The binder covered a largely helical surface of an ArsR family transcriptional regulator from Actinomycetota. This surface combined a stretch near the target's N-terminus with another near its C-terminus, presenting hydrophobic side chains interspersed with charged ones.

Target sequence: MPHVPALKAEFFKAIGHPVRIRALELLSEGEHSVSDLLAAMDVSQAHLSQQLAILRRAGLVVARREGANVFYALTDARMADLLAVAREMLVDMATATRDELLRA

Starting binder sequence: SPNATLRELADALRAFVIAYPEPDRAAFREFVRENFGSDSEEFAERFYERVRDFLRQWREGLETGDEDALGMIVLEFLLDFLELRAEARAAN

This is the structural model for those sequences.
């Protein structure tokens, strides 16, 4: 992966916002229209459009137009795997820590 | 398994760091050999140092209570691991 360091920097920049994290999680499940994303998120269309533009500029998502609809997908399917694994690890680490504290 | 998928690698890493919050180098080298199929001392040492940094970052993140920071700590660790593995494979 000759561009891993640059991709890593853009990835961290992109995930530093809750709306962008949630959009990436939804897109890890598959391609979504802007309407689908709005229906699943509690944000304005203008705000979501701004955050999607940031993700697209960072190279993390691609957009395609089909008629009046715009669809978004992750640029790389391995990003979906990484996000899923990271979420599972975060939950498990937090759960293990919580169980240790409650027993203490 | 030396050719484990990303998910299998992450599961093994998670189990190891939970079981060994303060791993020594010998235990870590055995873990690497058994789970990632690498005898490279350079890879094992660099990965060991990164795991120690991750555990420190995790503990510090818990003290601040910043859940977004904890998520970023985990993601950065996984990306660094992938980079370390890619470098080790290219050197072989």
């Amino acid at each position: 992966m000759p561009h891993v360091p640059a991709l890593k920097a853009e990835f961290f920049k992109a995930i530093g916002h809750p709306v962008r994290i949630r959009a990436l999680e939804l897109l890890s499940e598959g391609e979504h229209s802007v309407s689908d994303l709005l229906a699943a998120m509690d944000v304005s269309q203008a705000h979501l459009s701004q955050q999607l533009a940031i993700l697209r500029r960072a190279g993390l998502v691609v957009a395609r137009r089909e008629g009046a609809n715009v669809f978004y997908a992750l640029t790389d399917a391995r990003m979906a795997d990484l996000l899923a694994v990271a979420r599972e690890m975060l939950v498990d680490m937090a759960t293990a820590t919580r169980d240790e504290l409650l027993r203490a | 398994s030396p050719n484990a998928t990303l998910r299998e690698l992450a599961d093994a890493l998670r189990a190891f760091v939970i079981a060994y919050p303060e791993p020594d180098r010998a235990a870590f080298r055995e873990f690497v050999r058994e789970n990632f199929g690498s005898d490279s001392e350079e890879f094992a040492e660099r990965f060991y140092e990164r795991v120690r940094d991750f555990l420190r970052q995790w503990r510090e993140g818990l003290e601040t209570g910043d859940e977004d920071a904890l998520g970023m700590i985990v993601l950065e660790f996984l990306l660094d691991f992938l980079e370390l593995r890619a470098e080790a494979r290219a050197a072989n």

All structures and binding effects were computed, not measured in experiments. Each trial was compared with the parent sequence, the best binder up to that point.

## Trial 1: E76S

E76S was disfavored by the calculation. Glu76, in binder helix 4, had rested against target Phe12. The variant could not be placed reliably on the target, so losing that contact was only a possible cause.

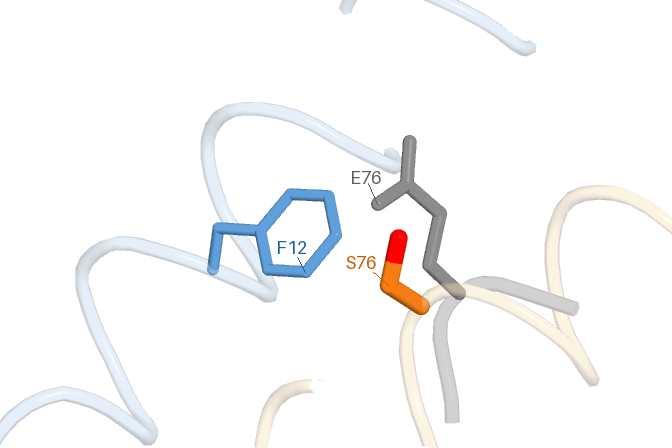
E76S is shown with the old side chain in gray, the new one in orange and target Phe12 in blue. Throughout, dashed lines are the polar contacts of just the one model drawn; the discussion ignores those that don't recur across predictions.

## Trial 2: R14Y

R14Y left predicted affinity about the same and was not kept. In binder helix 1, Arg14 had touched target Met89 and formed a salt bridge with Asp92. Tyrosine lay against target Asp92 and Met93, suggesting that packing could replace the charge pair.

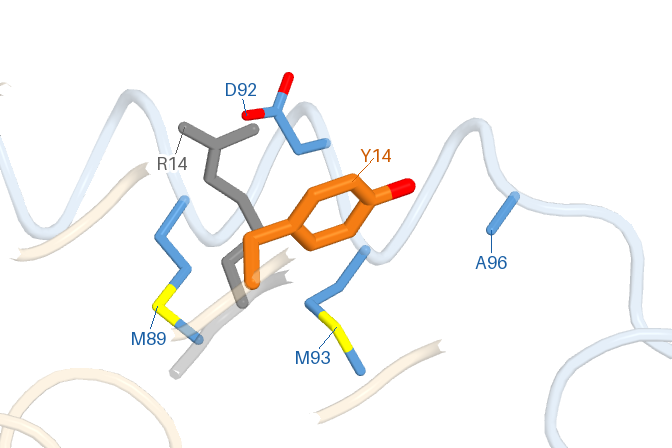
R14Y is shown with target Met89, Asp92, Met93 and Ala96.

## Trial 3: D80S

D80S was expected to reduce affinity. Asp80, in binder helix 4, had formed a salt bridge with target Lys8, which neutral serine could not reproduce. That loss may have mattered, although the variant's binding geometry was uncertain.

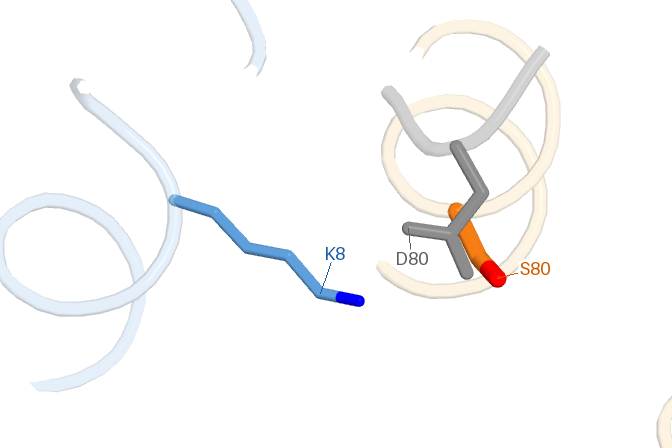
D80S is shown with target Lys8.

## Trial 4: R14V and G71W

Together, R14V and G71W were favored by the calculation, and both entered the parent sequence. Binder Val14 gave up the salt bridge but touched target Met89, Asp92 and Met93. In binder helix 4, Gly71 had only grazed target Leu90, whereas tryptophan reached Ile21, Glu25, Leu83 and Leu90 and hydrogen-bonded to Glu25. A broad ring bearing an NH group plausibly suited this mixed surface, but neither substitution was tested alone.

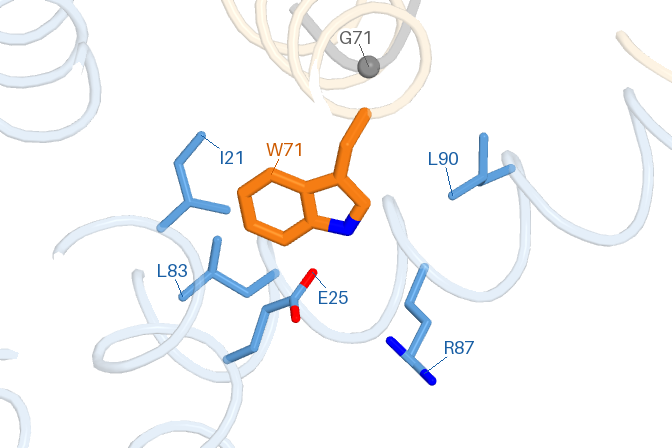
G71W is shown with target Ile21, Glu25, Leu83, Arg87 and Leu90.

## Trial 5: M72I

M72I was essentially neutral in the calculation, so methionine stayed. Met72, in binder helix 4, had contacted target Phe12 and Ile15. Isoleucine retained only Ile15, suggesting that reaching Phe12 from here was dispensable.

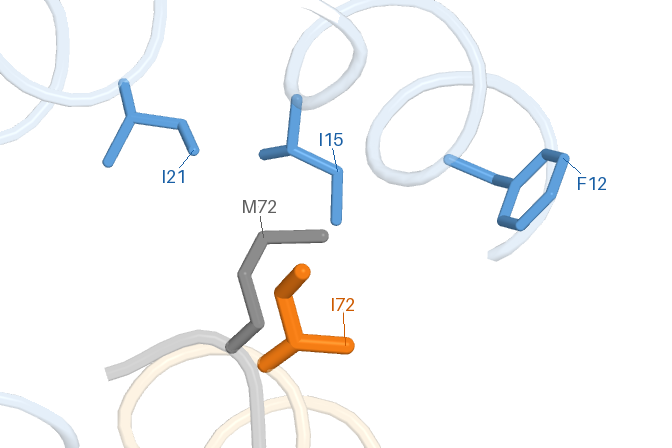
M72I is shown with target Phe12, Ile15 and Ile21.

## Trial 6: F77L

F77L was expected to reduce affinity greatly. Phe77, in binder helix 4, had leaned on target Met89, but leucine found no lasting contact. Binder Phe54 also lost Met89, and Met72 lost target Ile15, although binder Asp68 gained target Pro18. The larger ring probably helped organize the packing around Met89.

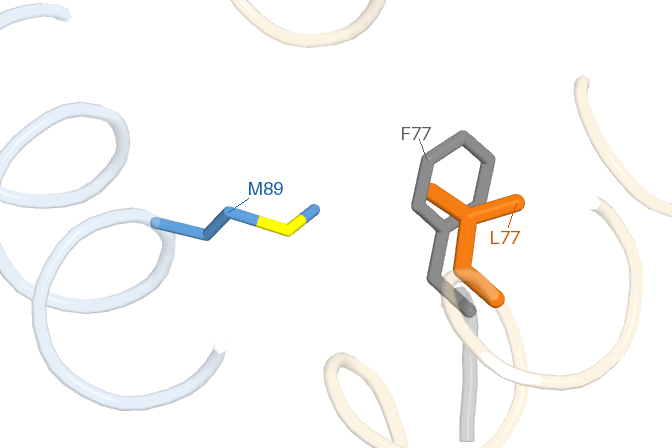
F77L is shown with target Met89.

## Trial 7: V74L

The calculation disfavored V74L. At this helix 4 position, both side chains touched target Ala86, Met89 and Leu90. However, binder Phe54, Trp71 and Leu78 lost target Met89, Leu83 and Val85, respectively. The extra bulk may have displaced neighboring parts of the interface.

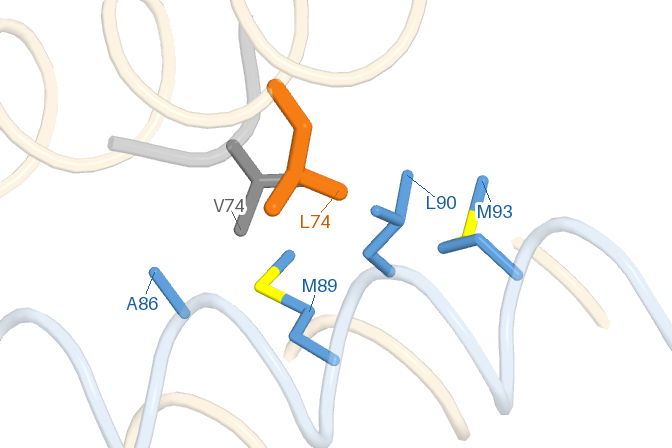
V74L is shown with target Ala86, Met89, Leu90 and Met93.

## Trial 8: L79M

L79M was expected to enhance affinity and joined the parent sequence. From binder helix 4, methionine met target Lys8, Phe11, Phe12 and Leu82, just as leucine had. The contacts did not explain the gain, though a flexible, unbranched chain may have fitted more comfortably.

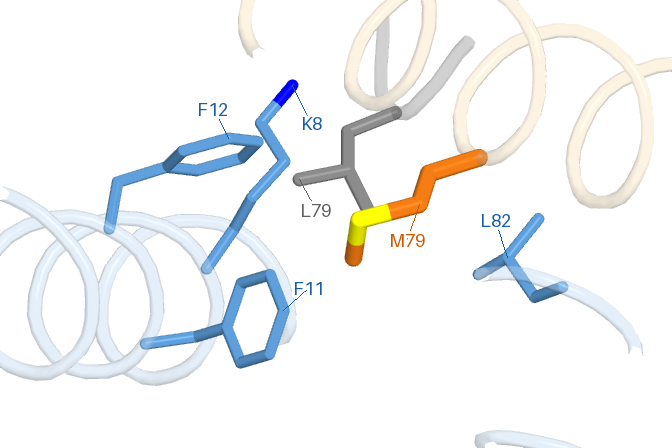
L79M is shown with target Lys8, Phe11, Phe12 and Leu82.

## Trial 9: F54L

F54L was strongly disfavored by the calculation. Phe54, in binder helix 3, had spanned target Met89 and Met93. Leucine held neither consistently, and binder Leu75 lost target Leu82. Aromatic rings often pack well against methionine, and hydrophobicity alone appeared insufficient here.

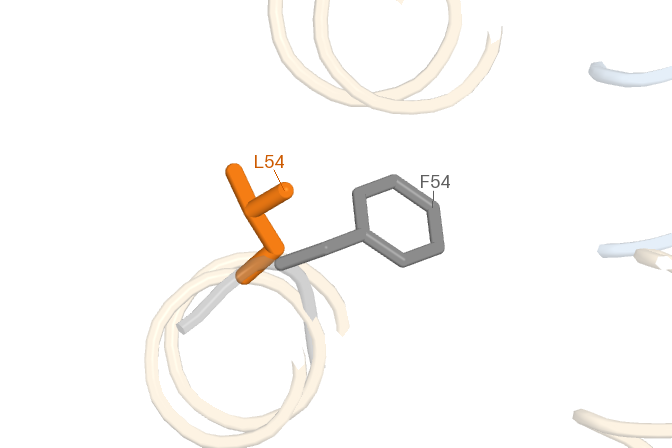
F54L is shown with the old binder superimposed on the new pose and no target residue near enough to draw.

## Trial 10: W71E

W71E was expected to reduce affinity. Binder Trp71 had covered target Ile21, Glu25, Leu83, Ala86 and Leu90. Glutamate packed only against Leu90 and brought its negative charge near Glu25, while binder Asp68 and Met72 lost target Ile21. Lost packing and repulsion probably both contributed.

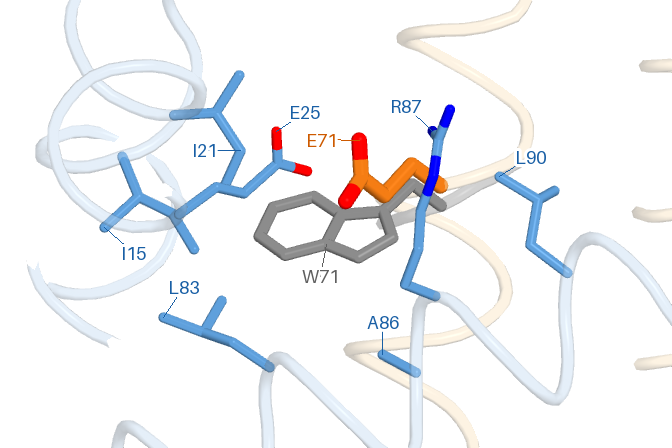
W71E is shown with target residues including Ile21, Glu25 and Leu90.

## Trial 11: R7K and W71V

The combination of R7K and W71V was disfavored by the calculation. In binder helix 1, Arg7 had formed salt bridges with target Glu88 and Asp92, while lysine paired only with Glu88. Binder Val71 reached only target Ile21, and binder Leu75 lost target Phe11 and Phe12. The result fitted a preference for a large ring at position 71, but the two effects could not be separated.

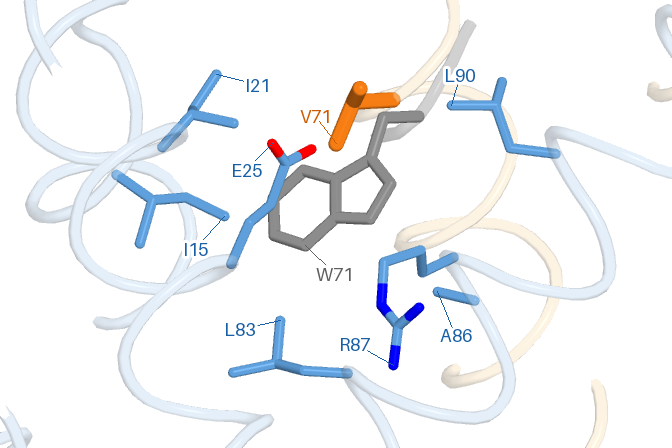
W71V is shown with target residues including Ile21, Glu25 and Leu90.

## Trial 12: W58L and L62N

W58L with L62N was expected to reduce affinity. In binder helix 3, Trp58 had covered target Leu90, Met93 and Ala94 and hydrogen-bonded to Thr97, which binder Leu62 also touched. Leu58 retained only Met93, and Asn62 made no persistent contact. Either loss could have been responsible.

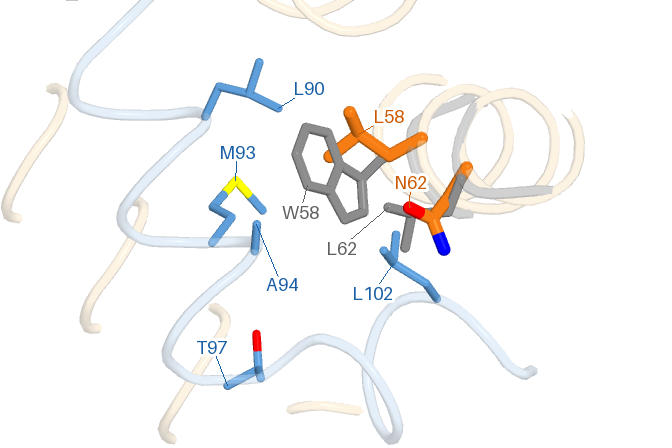
W58L and L62N are shown with target Leu90, Met93, Ala94, Thr97 and Leu102.

## Trial 13: F54L and D80W

F54L paired with D80W was heavily disfavored by the calculation. Binder Leu54 again lost target Met89 and Met93, while binder Trp80 lay against target Lys8 without a salt bridge. Contacts also shifted elsewhere. Because F54L alone had carried a large penalty, the contribution of D80W remained unclear.

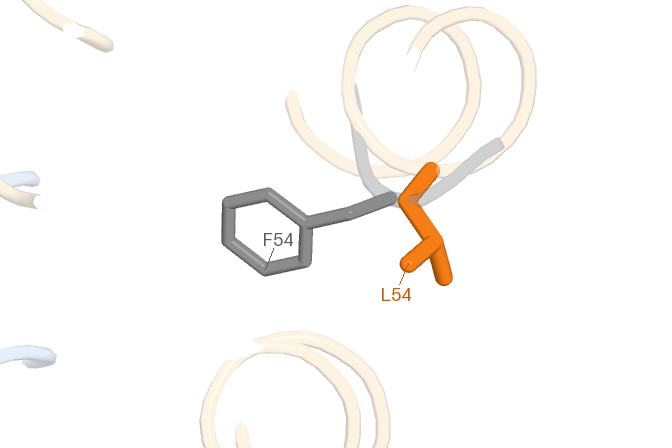
F54L is shown with the old binder overlaid on the new pose and no target residue within drawing range.

## Trial 14: F54E

F54E was expected to reduce affinity sharply. No dependable model of the complex emerged, but a charged carboxylate was presumably a poor replacement for the binder's ring beside target Met89 and Met93.

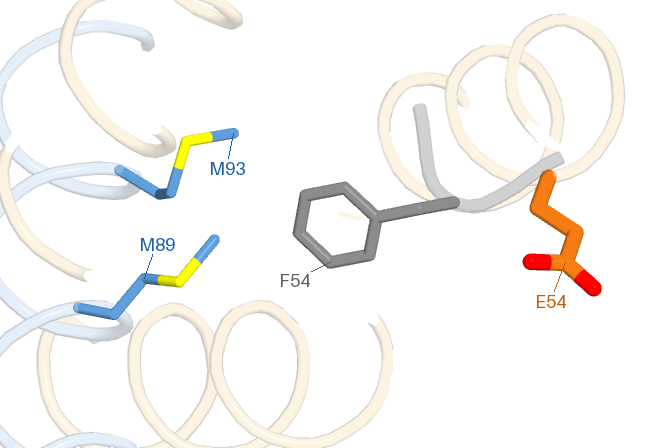
F54E is shown with target Met89 and Met93, the variant superimposed on the earlier design's pose.

## Trial 15: L75Q

L75Q was strongly disfavored by the calculation. Leu75, in binder helix 4, had nestled among target Phe11, Phe12, Leu82, Leu83 and Ala86. Glutamine touched only Phe11 and Ile15, and several contacts elsewhere disappeared. Its polar amide was probably costly to bury in this hydrophobic patch.

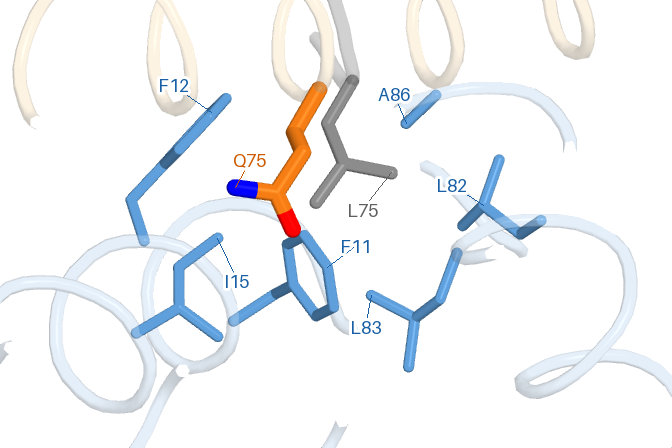
L75Q is shown with target Phe11, Phe12, Ile15, Leu82, Leu83 and Ala86.

## Trial 16: D68L

D68L was expected to enhance affinity and was kept. Asp68, in binder helix 4, had touched only target Ile21, whereas leucine also reached Gly16, His17 and Pro18. Nonpolar packing against this loop and the adjoining helix apparently outweighed contacts lost by binder Arg7, Val14 and Trp71.

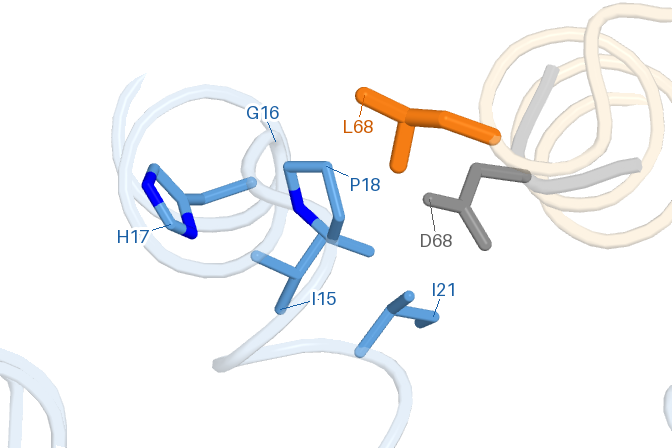
D68L is shown with target Ile15, Gly16, His17, Pro18 and Ile21.

## The resulting design

The best design carried R14V, D68L, G71W and L79M. The calculation strongly favored it over the start, and its interface was predicted with confidence.

Final binder sequence: SPNATLRELADALVAFVIAYPEPDRAAFREFVRENFGSDSEEFAERFYERVRDFLRQWREGLETGDELALWMIVLEFLMDFLELRAEARAAN

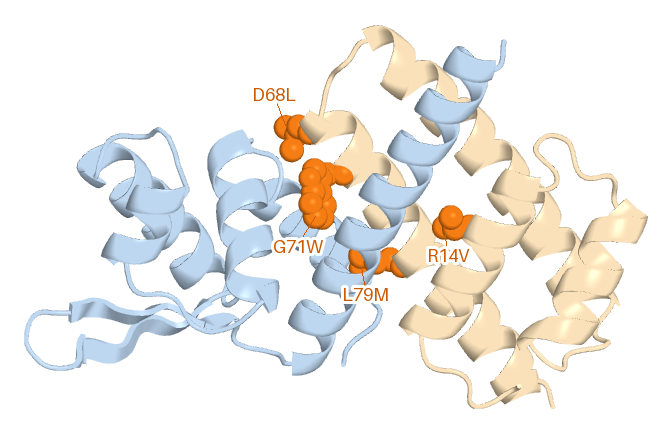
The final complex is shown with the target in pale blue, the binder in pale orange and side chains differing from the start as orange spheres.

## What the target wanted from a binder

The predictions favored a hydrophobic interface carried by binder helices 3 and 4. Aromatic Phe54 and Phe77 met target Met89, while binder Leu75 and Met79 occupied the patch around target Phe12 and Leu82. The preferred binder also had compact valine at 74, broad tryptophan at 71 and leucine at 68 beside the target loop. Acidic Glu76 and Asp80 were worth retaining over serine, as were Trp58 and Leu62, judged only as a pair. Positions 14 and 72 were more tolerant.

The changes to avoid, according to the predictions, were shrinking the aromatic side chains, enlarging Val74, putting polar groups at binder positions 54 or 75, and placing a negative charge beside target Glu25.